# Fitting a nanobody to a BON domain helix

A lone aspartate supplies the only acidic side chain in this binding site, which consists mainly of a helix and the loops beside it. The target is a BON domain-containing protein from Rosistilla, possibly just one domain of it, and the binder is a 122-residue nanobody.

Target sequence: MRTDIPGTLEVPMRRDLAASPTIDNAYALLASSPHFRYGHHGLTIREDADGSLEIDGRVMSYFLKQAVQEAIRPLGVTIVNRVNVA

Starting nanobody: QVQLVESGGGLVQAGGSLRLSCAASGLTVSDLPMGWFRQAPGKEREFVAAILWGDITNYADSVKGRFTISRDNSKNTQYLQMNSLKPEDTAVYYCAAGDSKGARTGIVFAYWGQGTQVTVSS

Modelled complex:
């Protein structure tokens, strides 16, 4: 069965084609924090339709969960902090 | 081929000022997160300053009010103006640049310069 539309089924929906500087800035701010200097592999960030950022993932303490939100605060956007504490 | 070349380091007395430059080639400084990190002997590399999309700036608490990051897109160069220098600012300073792919793979600052030494004497 051929139902493919070129580029639609084989290309992941990526926000980088549309340029999402808010998400890129958020990751850069996390990388600026001493709590996350070696990566944020356990954290993912997506932008909602209203421009807010939703953050998911897992950290080791409630202090680190707050540190995520504090690192991104300079963006001045609404943050939905869904990070779990392990 | 991406290259980041730092300059402007040196010896300075406490209370003095230095301006670091980072000339970029193979990337455009206005399109990517740009930053400065530093490493003192025996210590881990630490964040100093970043300039992001929309010219949003962020500073380590230890340098707020004394250091200013900026960029000149016409020269493809970023700068770190360092004022009121203290002996504890002594370190090798590294220019860093983002990669358009790196933000979502967990490594935001993918490109690094060789470093420039800043030494602040009392």
């Amino acid at each position: 069965m051929r139902t493919d539309i070129p580029g639609t089924l084989e290309v992941p929906m990526r926000r980088d084609l549309a340029a999402s500087p808010t998400i890129d800035n958020a990751y850069a701010l996390l990388a600026s924090s001493p709590h996350f200097r070696y990566g944020h592999h356990g954290l993912t960030i997506r932008e909602d339709a209203d421009g807010s950022l939703e953050i998911d993932g897992r950290v080791m303490s409630y202090f680190l969960k707050q540190a995520v939100q504090e690192a991104i605060r300079p963006l001045g956007v609404t943050i939905v902090n869904r990070v779990n504490v392990a | 081929q991406v290259q980041l070349v730092e300059s402007g380091g040196g010896l300075v007395q406490a209370g003095g000022s230095l301006r670091l430059s980072c000339a970029a080639s193979g990337l455009t400084v206005s399109d990517l997160p740009m930053g400065w990190f530093r490493q003192a002997p025996g210590k881990e590399r630490e964040f100093v300053a970043a300039i992001l999309w929309g010219d949003i700036t962020n500073y380590a608490d230890s340098v707020k009010g004394r250091f200013t990051i900026s960029r000149d897109n016409s020269k493809n160069t970023q700068y770190l103006q360092m004022n009121s220098l203290k002996p504890e600012d002594t370190a090798v300073y590294y220019c860093a640049a983002g990669d358009s792919k790196g933000a979502r793979t967990g490594i935001v600052f993918a490109y690094w310069g060789q470093g420039t030494q800043v030494t602040v004497s009392s």

Numbering is sequential along each chain and follows no antibody scheme. All structures and binding changes here were computed by a predictive model, and none was measured.

The aspartate, target D24, initially formed a salt bridge with binder R104 in CDR3. The nanobody's CDRs covered the helix around target Y27, A28, L29 and A31, while framework residues E44 and R45 held target R37 in the following loop. Each step mutated the incumbent, the best design up to that point.

## Step 1: L52->M and R104->L

Judged against the starting design, this variant's predicted hold on the target was looser. Binder L52 in CDR2 had rested against target N25, A28 and L29, and R104 had paired with D24. Leucine cannot form that salt bridge, but the variant could not be placed reliably, so either mutation may have been responsible.

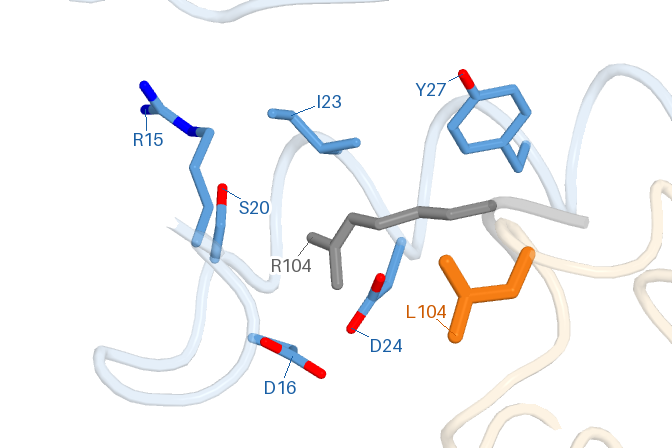
R104->L laid onto the earlier pose near target I23, D24 and Y27, with the old side chain gray, the new one orange and target residues blue. Here and below, any dashes link polar atoms that lie close in one sampled model; the text follows the consensus of the predictions, so the two can differ.

## Step 2: W53->R

Once W53->R was in the sequence, predicted affinity was higher, and the variant became the incumbent. In CDR2, the tryptophan had lain against target P21 and N25. Arginine kept the P21 contact and a backbone hydrogen bond to N25, and added a salt bridge with D24. The pose shifted and binder R104 lost its own bridge, suggesting that D24 was better served from position 53.

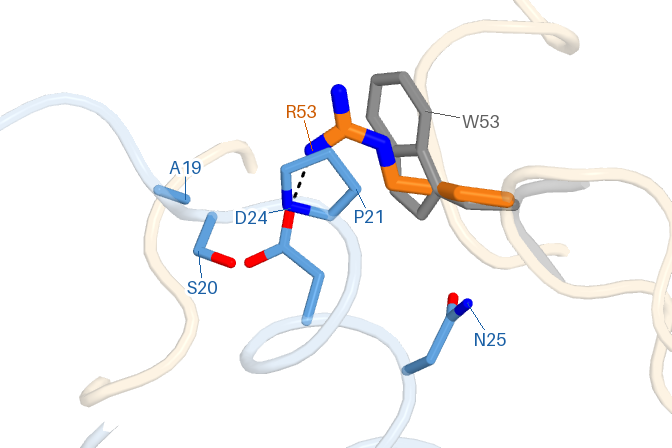
W53->R beside target P21, D24 and N25.

## Step 3: I56->L and G102->S

The computed outcome of I56->L with G102->S was improved engagement, and both were carried forward. Binder I56 in CDR2 had grazed target N25, P74 and L75, while leucine grazed only the last two. Position 102 in CDR3 had no persistent contact either way. The pose moved, but these contacts do not explain the gain.

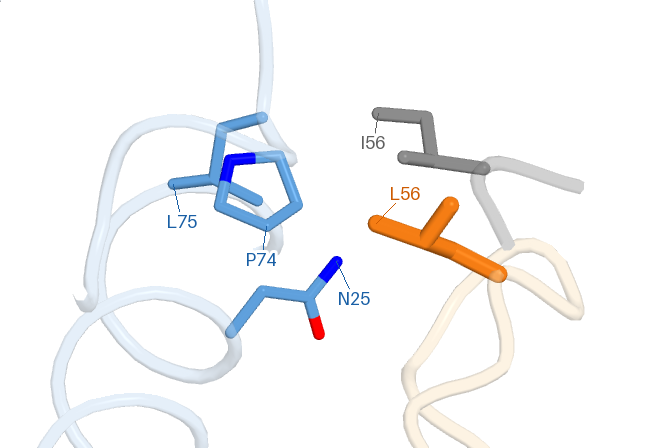
I56->L near target N25, P74 and L75.

## Step 4: N58->H, I107->G and F109->Y

N58->H, I107->G and F109->Y: no appreciable change in predicted binding, so the incumbent stayed. Histidine preserved CDR2's contact with target L29, and tyrosine preserved CDR3's contacts with A28 and A31. Position 107 traded a faint touch on target Y38 for one on H40. Binder V108 lost A31, apparently at little net cost.

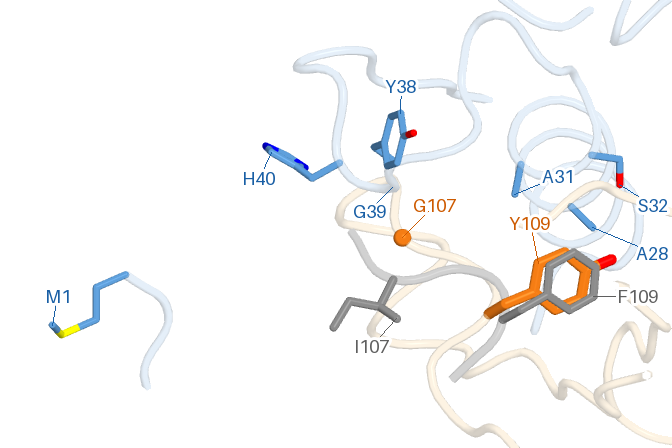
F109->Y and I107->G near target A28, A31, Y38 and H40.

## Step 5: D31->N

Against the incumbent, the D31->N variant had a looser modelled grip. Neither side chain at this CDR1 position made lasting contact with the target. The pose shifted and binder R104 came against target L17, so removing the charge may have acted indirectly, though the contacts leave the loss unexplained.

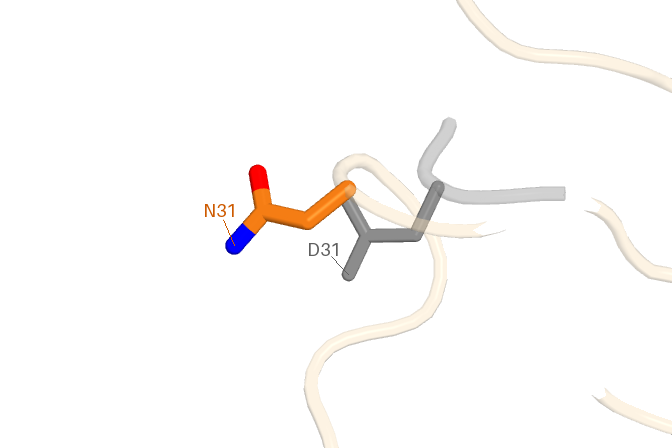
D31->N, with no target residue close enough to draw.

## Step 6: P33->N and I107->H

With P33->N and I107->H in place, expected affinity was far lower. Binder P33 in CDR1 had sat against target D24 and A28, whereas I107 only brushed Y38. No dependable binding arrangement emerged. Losing the rigid, nonpolar proline is the likelier cause, although the mutations were not separated.

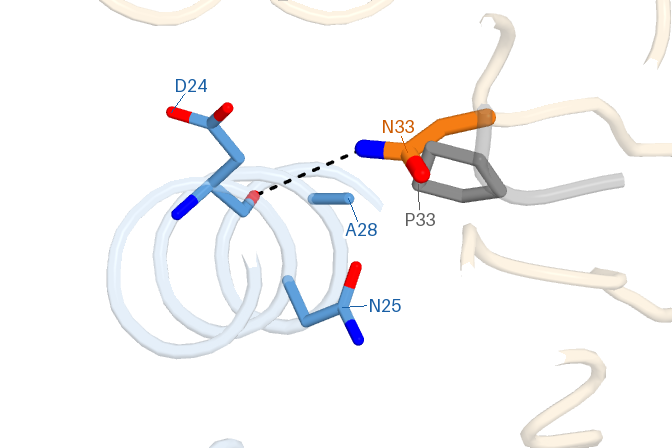
P33->N beside target D24, N25 and A28.

## Step 7: L56->Y and A103->D

The predicted result of L56->Y with A103->D was a large loss of engagement. Binder A103 in CDR3 had nestled against target Y27, and L56 had skimmed P74 and L75. The variant's position was uncertain. A carboxylate could be costly to bury against an aromatic ring, but the bulkier tyrosine at 56 could also have interfered.

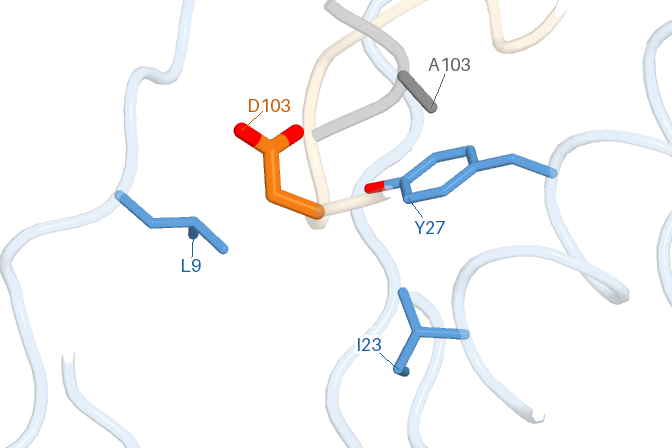
A103->D laid onto the earlier pose near target L9, I23 and Y27.

## Step 8: G106->A

G106->A: a worse binder, by prediction. This CDR3 glycine had formed a backbone-to-backbone hydrogen bond with target H40, but alanine only brushed H40 and H41. Binder P33 also lost D24, and the return of R104's salt bridge did not compensate. Glycine probably allowed a close backbone approach that even a methyl group hindered.

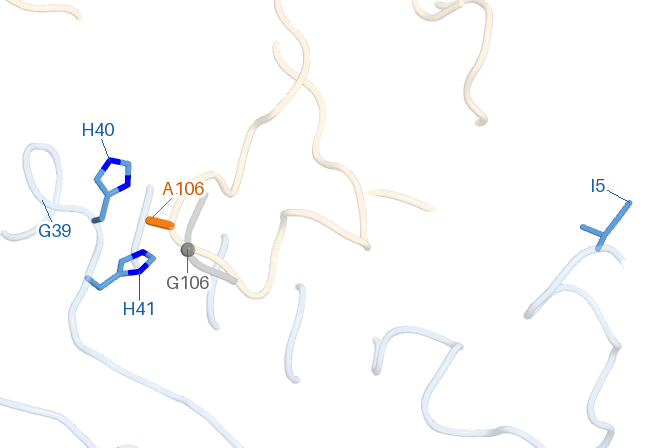
G106->A near target G39, H40 and H41.

## Step 9: F109->Y

The F109->Y variant's computed hold was neither firmer nor looser than the incumbent's, and it was not kept. Phenylalanine had covered target A28 and A31, while tyrosine retained only A31. The added hydroxyl seemed to be tolerated without offering any advantage.

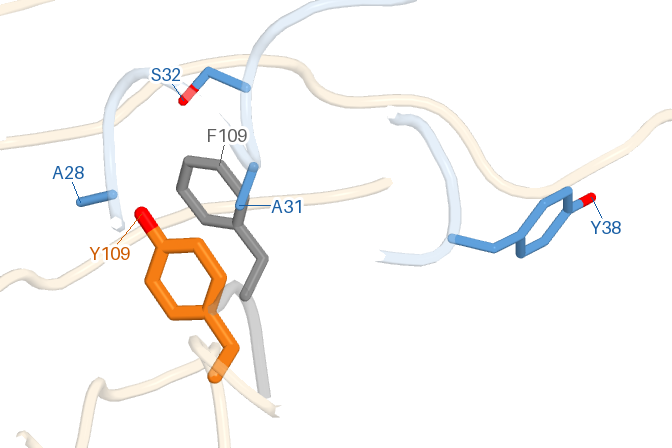
F109->Y near target A28, A31, S32 and Y38.

## Step 10: N58->D and F109->L

Once N58->D and F109->L were introduced, predicted affinity fell sharply. Binder N58 had touched target L29, and F109 had covered A28 and A31. The model found no convincing placement for the variant. A charge beside the nonpolar L29 and the loss of a broad aromatic ring are both plausible causes.

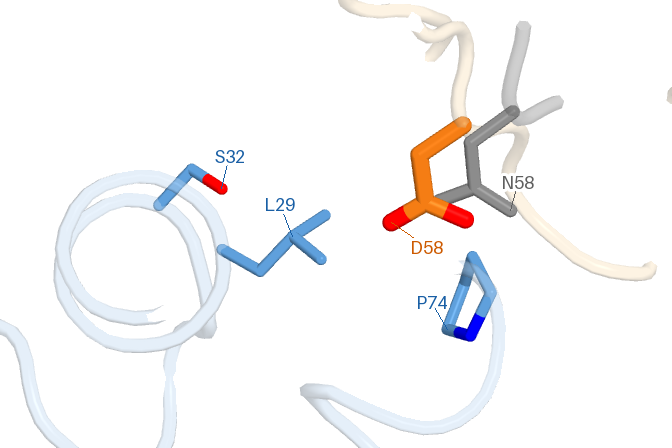
N58->D near target L29, S32 and P74.

## Step 11: S100->Y, G106->R and V108->L

For modelled engagement, S100->Y, G106->R and V108->L in CDR3 amounted to a loss. Tyrosine replaced serine's hydrogen bond to target D24 with packing against D24 and A28. Arginine gave up the backbone bond to H40, and leucine kept only A28 of valine's partners Y27, A28 and A31.

In the shifted pose, binder L52, L56 and R104 gained contacts, but P33 lost D24 and A28, and F109 lost A31. Together, the larger side chains may have pushed CDR3 out of its fit.

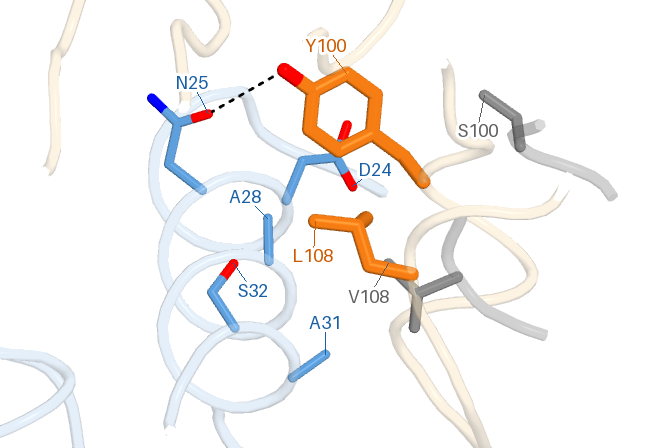
V108->L and S100->Y near target D24, A28 and A31, with the old binder laid onto the new pose.

## Step 12: P33->K and L56->I

P33->K with L56->I: a far worse predicted binder. Proline's contacts with target D24 and A28 were at stake, along with leucine's slight ones with P74 and L75, and no trustworthy pose resulted. Isoleucine had been accommodated at 56 earlier, so suspicion falls on lysine, perhaps too long and polar for this spot despite the nearby acid.

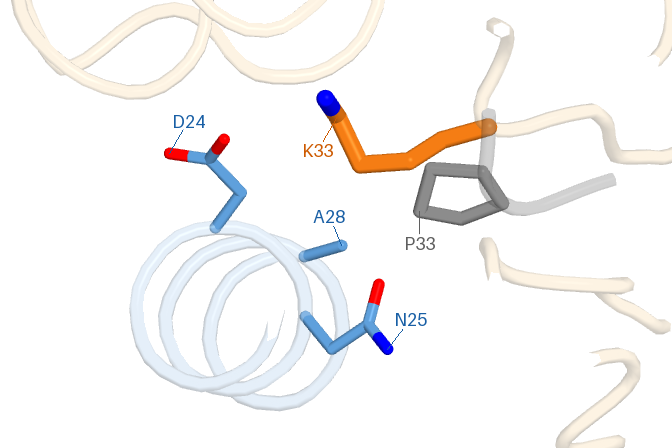
P33->K beside target D24, N25 and A28.

## Step 13: G98->L, S100->A and F109->Y

Judged against the incumbent, the variant with G98->L, S100->A and F109->Y had a firmer predicted hold, and all three were carried forward. Binder G98 in CDR3 had made no regular contact, but leucine reached target D24 and A28. Alanine gave up serine's hydrogen bond, only grazing A19 and D24, and Y109 kept A31 but not A28. Binder R104 regained its salt bridge, while V108 lost A28.

Since F109->Y alone had been neutral, the gain probably came from the other two mutations. Leucine filling space over the small A28 is an attractive explanation, but it was never tested alone.

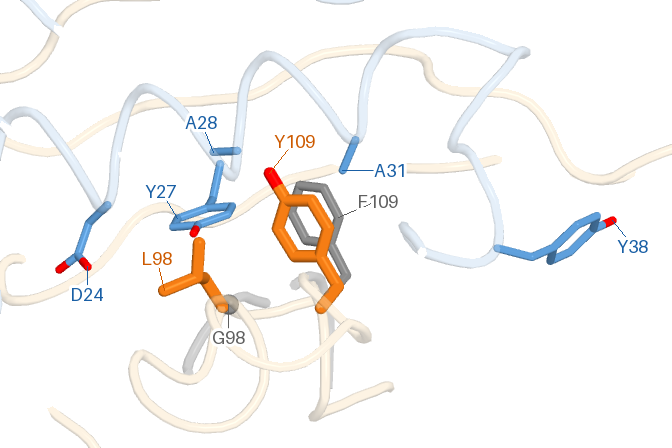
F109->Y and G98->L near target D24, Y27, A28 and A31.

## Step 14: P33->I

With P33->I in the sequence, computed affinity was lower. Isoleucine met target D24 and A28 just as proline had, but the surrounding contacts changed. Binder L98 and R104 lost their interactions with D24, and A103 lost its backbone bond to H40. New contacts from R53 to target N25, R104 to L17 and I107 to Y27 did not make up for this. Proline's compact shape seemed to matter beyond its nonpolar character.

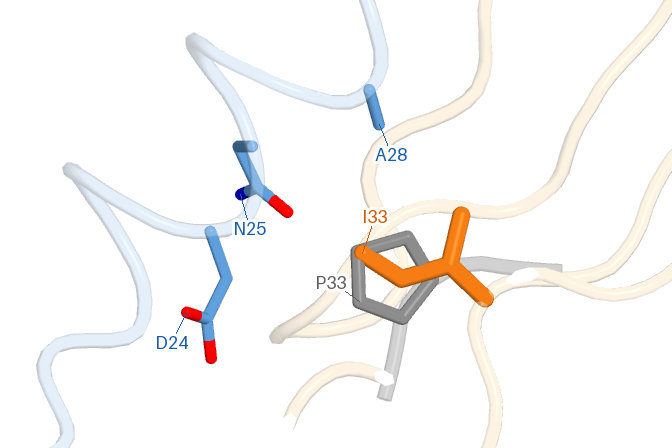
P33->I beside target D24, N25 and A28.

## Step 15: R104->A, V108->N and Y109->R

The predicted effect of R104->A, V108->N and Y109->R on engagement was a loss. Alanine gave up the D24 salt bridge and only skimmed target Y27 and H40. Asparagine left Y27 and A31 for Y38 and G39, and arginine lost tyrosine's contact with A31.

The pose shifted, and although binder A100 gained D24, L98 lost it, and E44 and R45 no longer packed against target R37 and Y38. Polar residues at 108 and 109 probably suited the nonpolar helix face poorly, but no single mutation can be blamed.

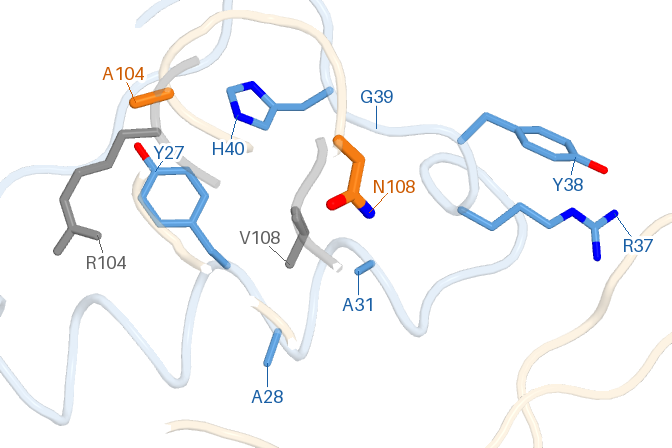
R104->A and V108->N near target Y27, A31, Y38 and G39.

## Step 16: R104->W

R104->W: a weaker binder in the model. Arginine had both lain against target Y27 and paired with D24. Tryptophan kept only the Y27 contact, and the pose shifted. This single mutation suggests that a large ring could not replace arginine's combination of reach and positive charge.

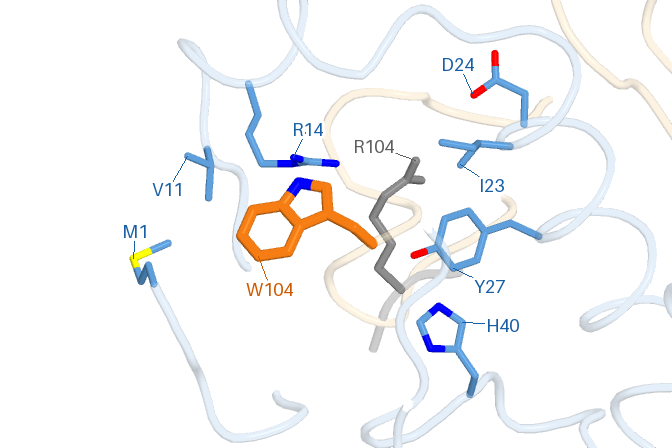
R104->W near target I23, D24, Y27 and H40.

## Step 17: D31->N, L32->Y and N58->H

Beside the incumbent, the variant with D31->N, L32->Y and N58->H held the target about equally well in the prediction, and it was not kept. Binder positions 31 and 32 in CDR1 had no stable contacts before or after. Histidine kept target L29 but dropped asparagine's hydrogen bond to S32, and binder R45 lost Y38. The earlier cost of D31->N was absent or offset here, and the contacts do not show why.

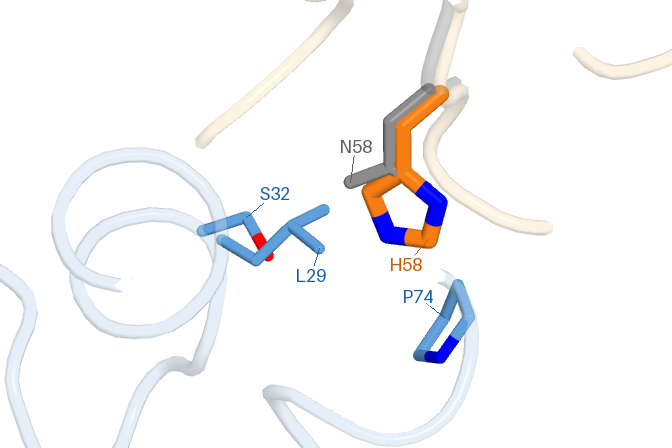
N58->H near target L29, S32 and P74.

## Step 18: P33->D and L52->I

Once P33->D and L52->I were present, expected affinity was much lower. Binder P33 had met target D24 and A28, and L52 had met N25 and L29. The variant could not be positioned with confidence. Aspartate beside D24 would invite repulsion, although isoleucine's different branching may also have fitted poorly.

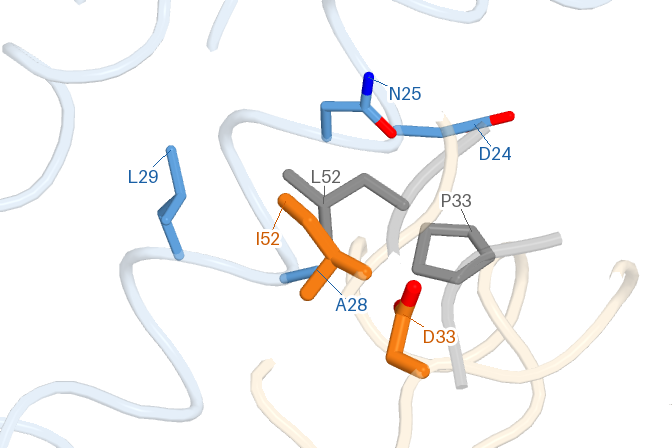
L52->I and P33->D near target D24, N25, A28 and L29.

## The resulting design

The best design came from step 13 and carried W53->R, I56->L, G98->L, S100->A, G102->S and F109->Y. It was predicted to bind far better than the start, with moderate confidence in the modelled interface.

Final nanobody: QVQLVESGGGLVQAGGSLRLSCAASGLTVSDLPMGWFRQAPGKEREFVAAILRGDLTNYADSVKGRFTISRDNSKNTQYLQMNSLKPEDTAVYYCAALDAKSARTGIVYAYWGQGTQVTVSS

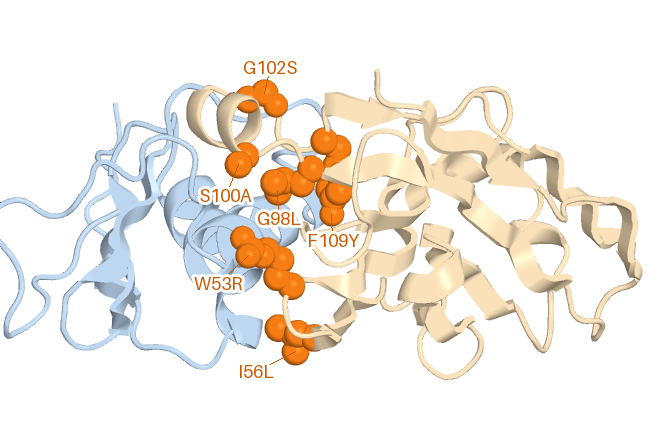
The final complex, with the target pale blue, the binder pale orange and side chains that differ from the start as orange spheres.

## What this target wants from a binder

The predictions favored positive charge around target D24, supplied by arginines at binder positions 53 and 104, which also lay against P21 and Y27 respectively. Along the helix, they favored nonpolar cover: binder P33 and L98 over A28, L52 over L29, A103 and V108 against Y27, and an aromatic ring at 109 over A31. Asparagine or histidine appeared acceptable at 58.

The target loop was held largely through backbone hydrogen bonds, from binder A103 and G106 to H40 and from R45 to R37. Framework residues E44 and F47, which were never varied, added contacts with target R37, Y38 and S32.

The predictions argued against replacing binder P33, R104 or G106, each of which lost ground when mutated alone. They also cautioned against acidic residues at 33, 58 and 103, substitutes for L52, and polar residues at 108 and 109, although those changes were only seen in combinations.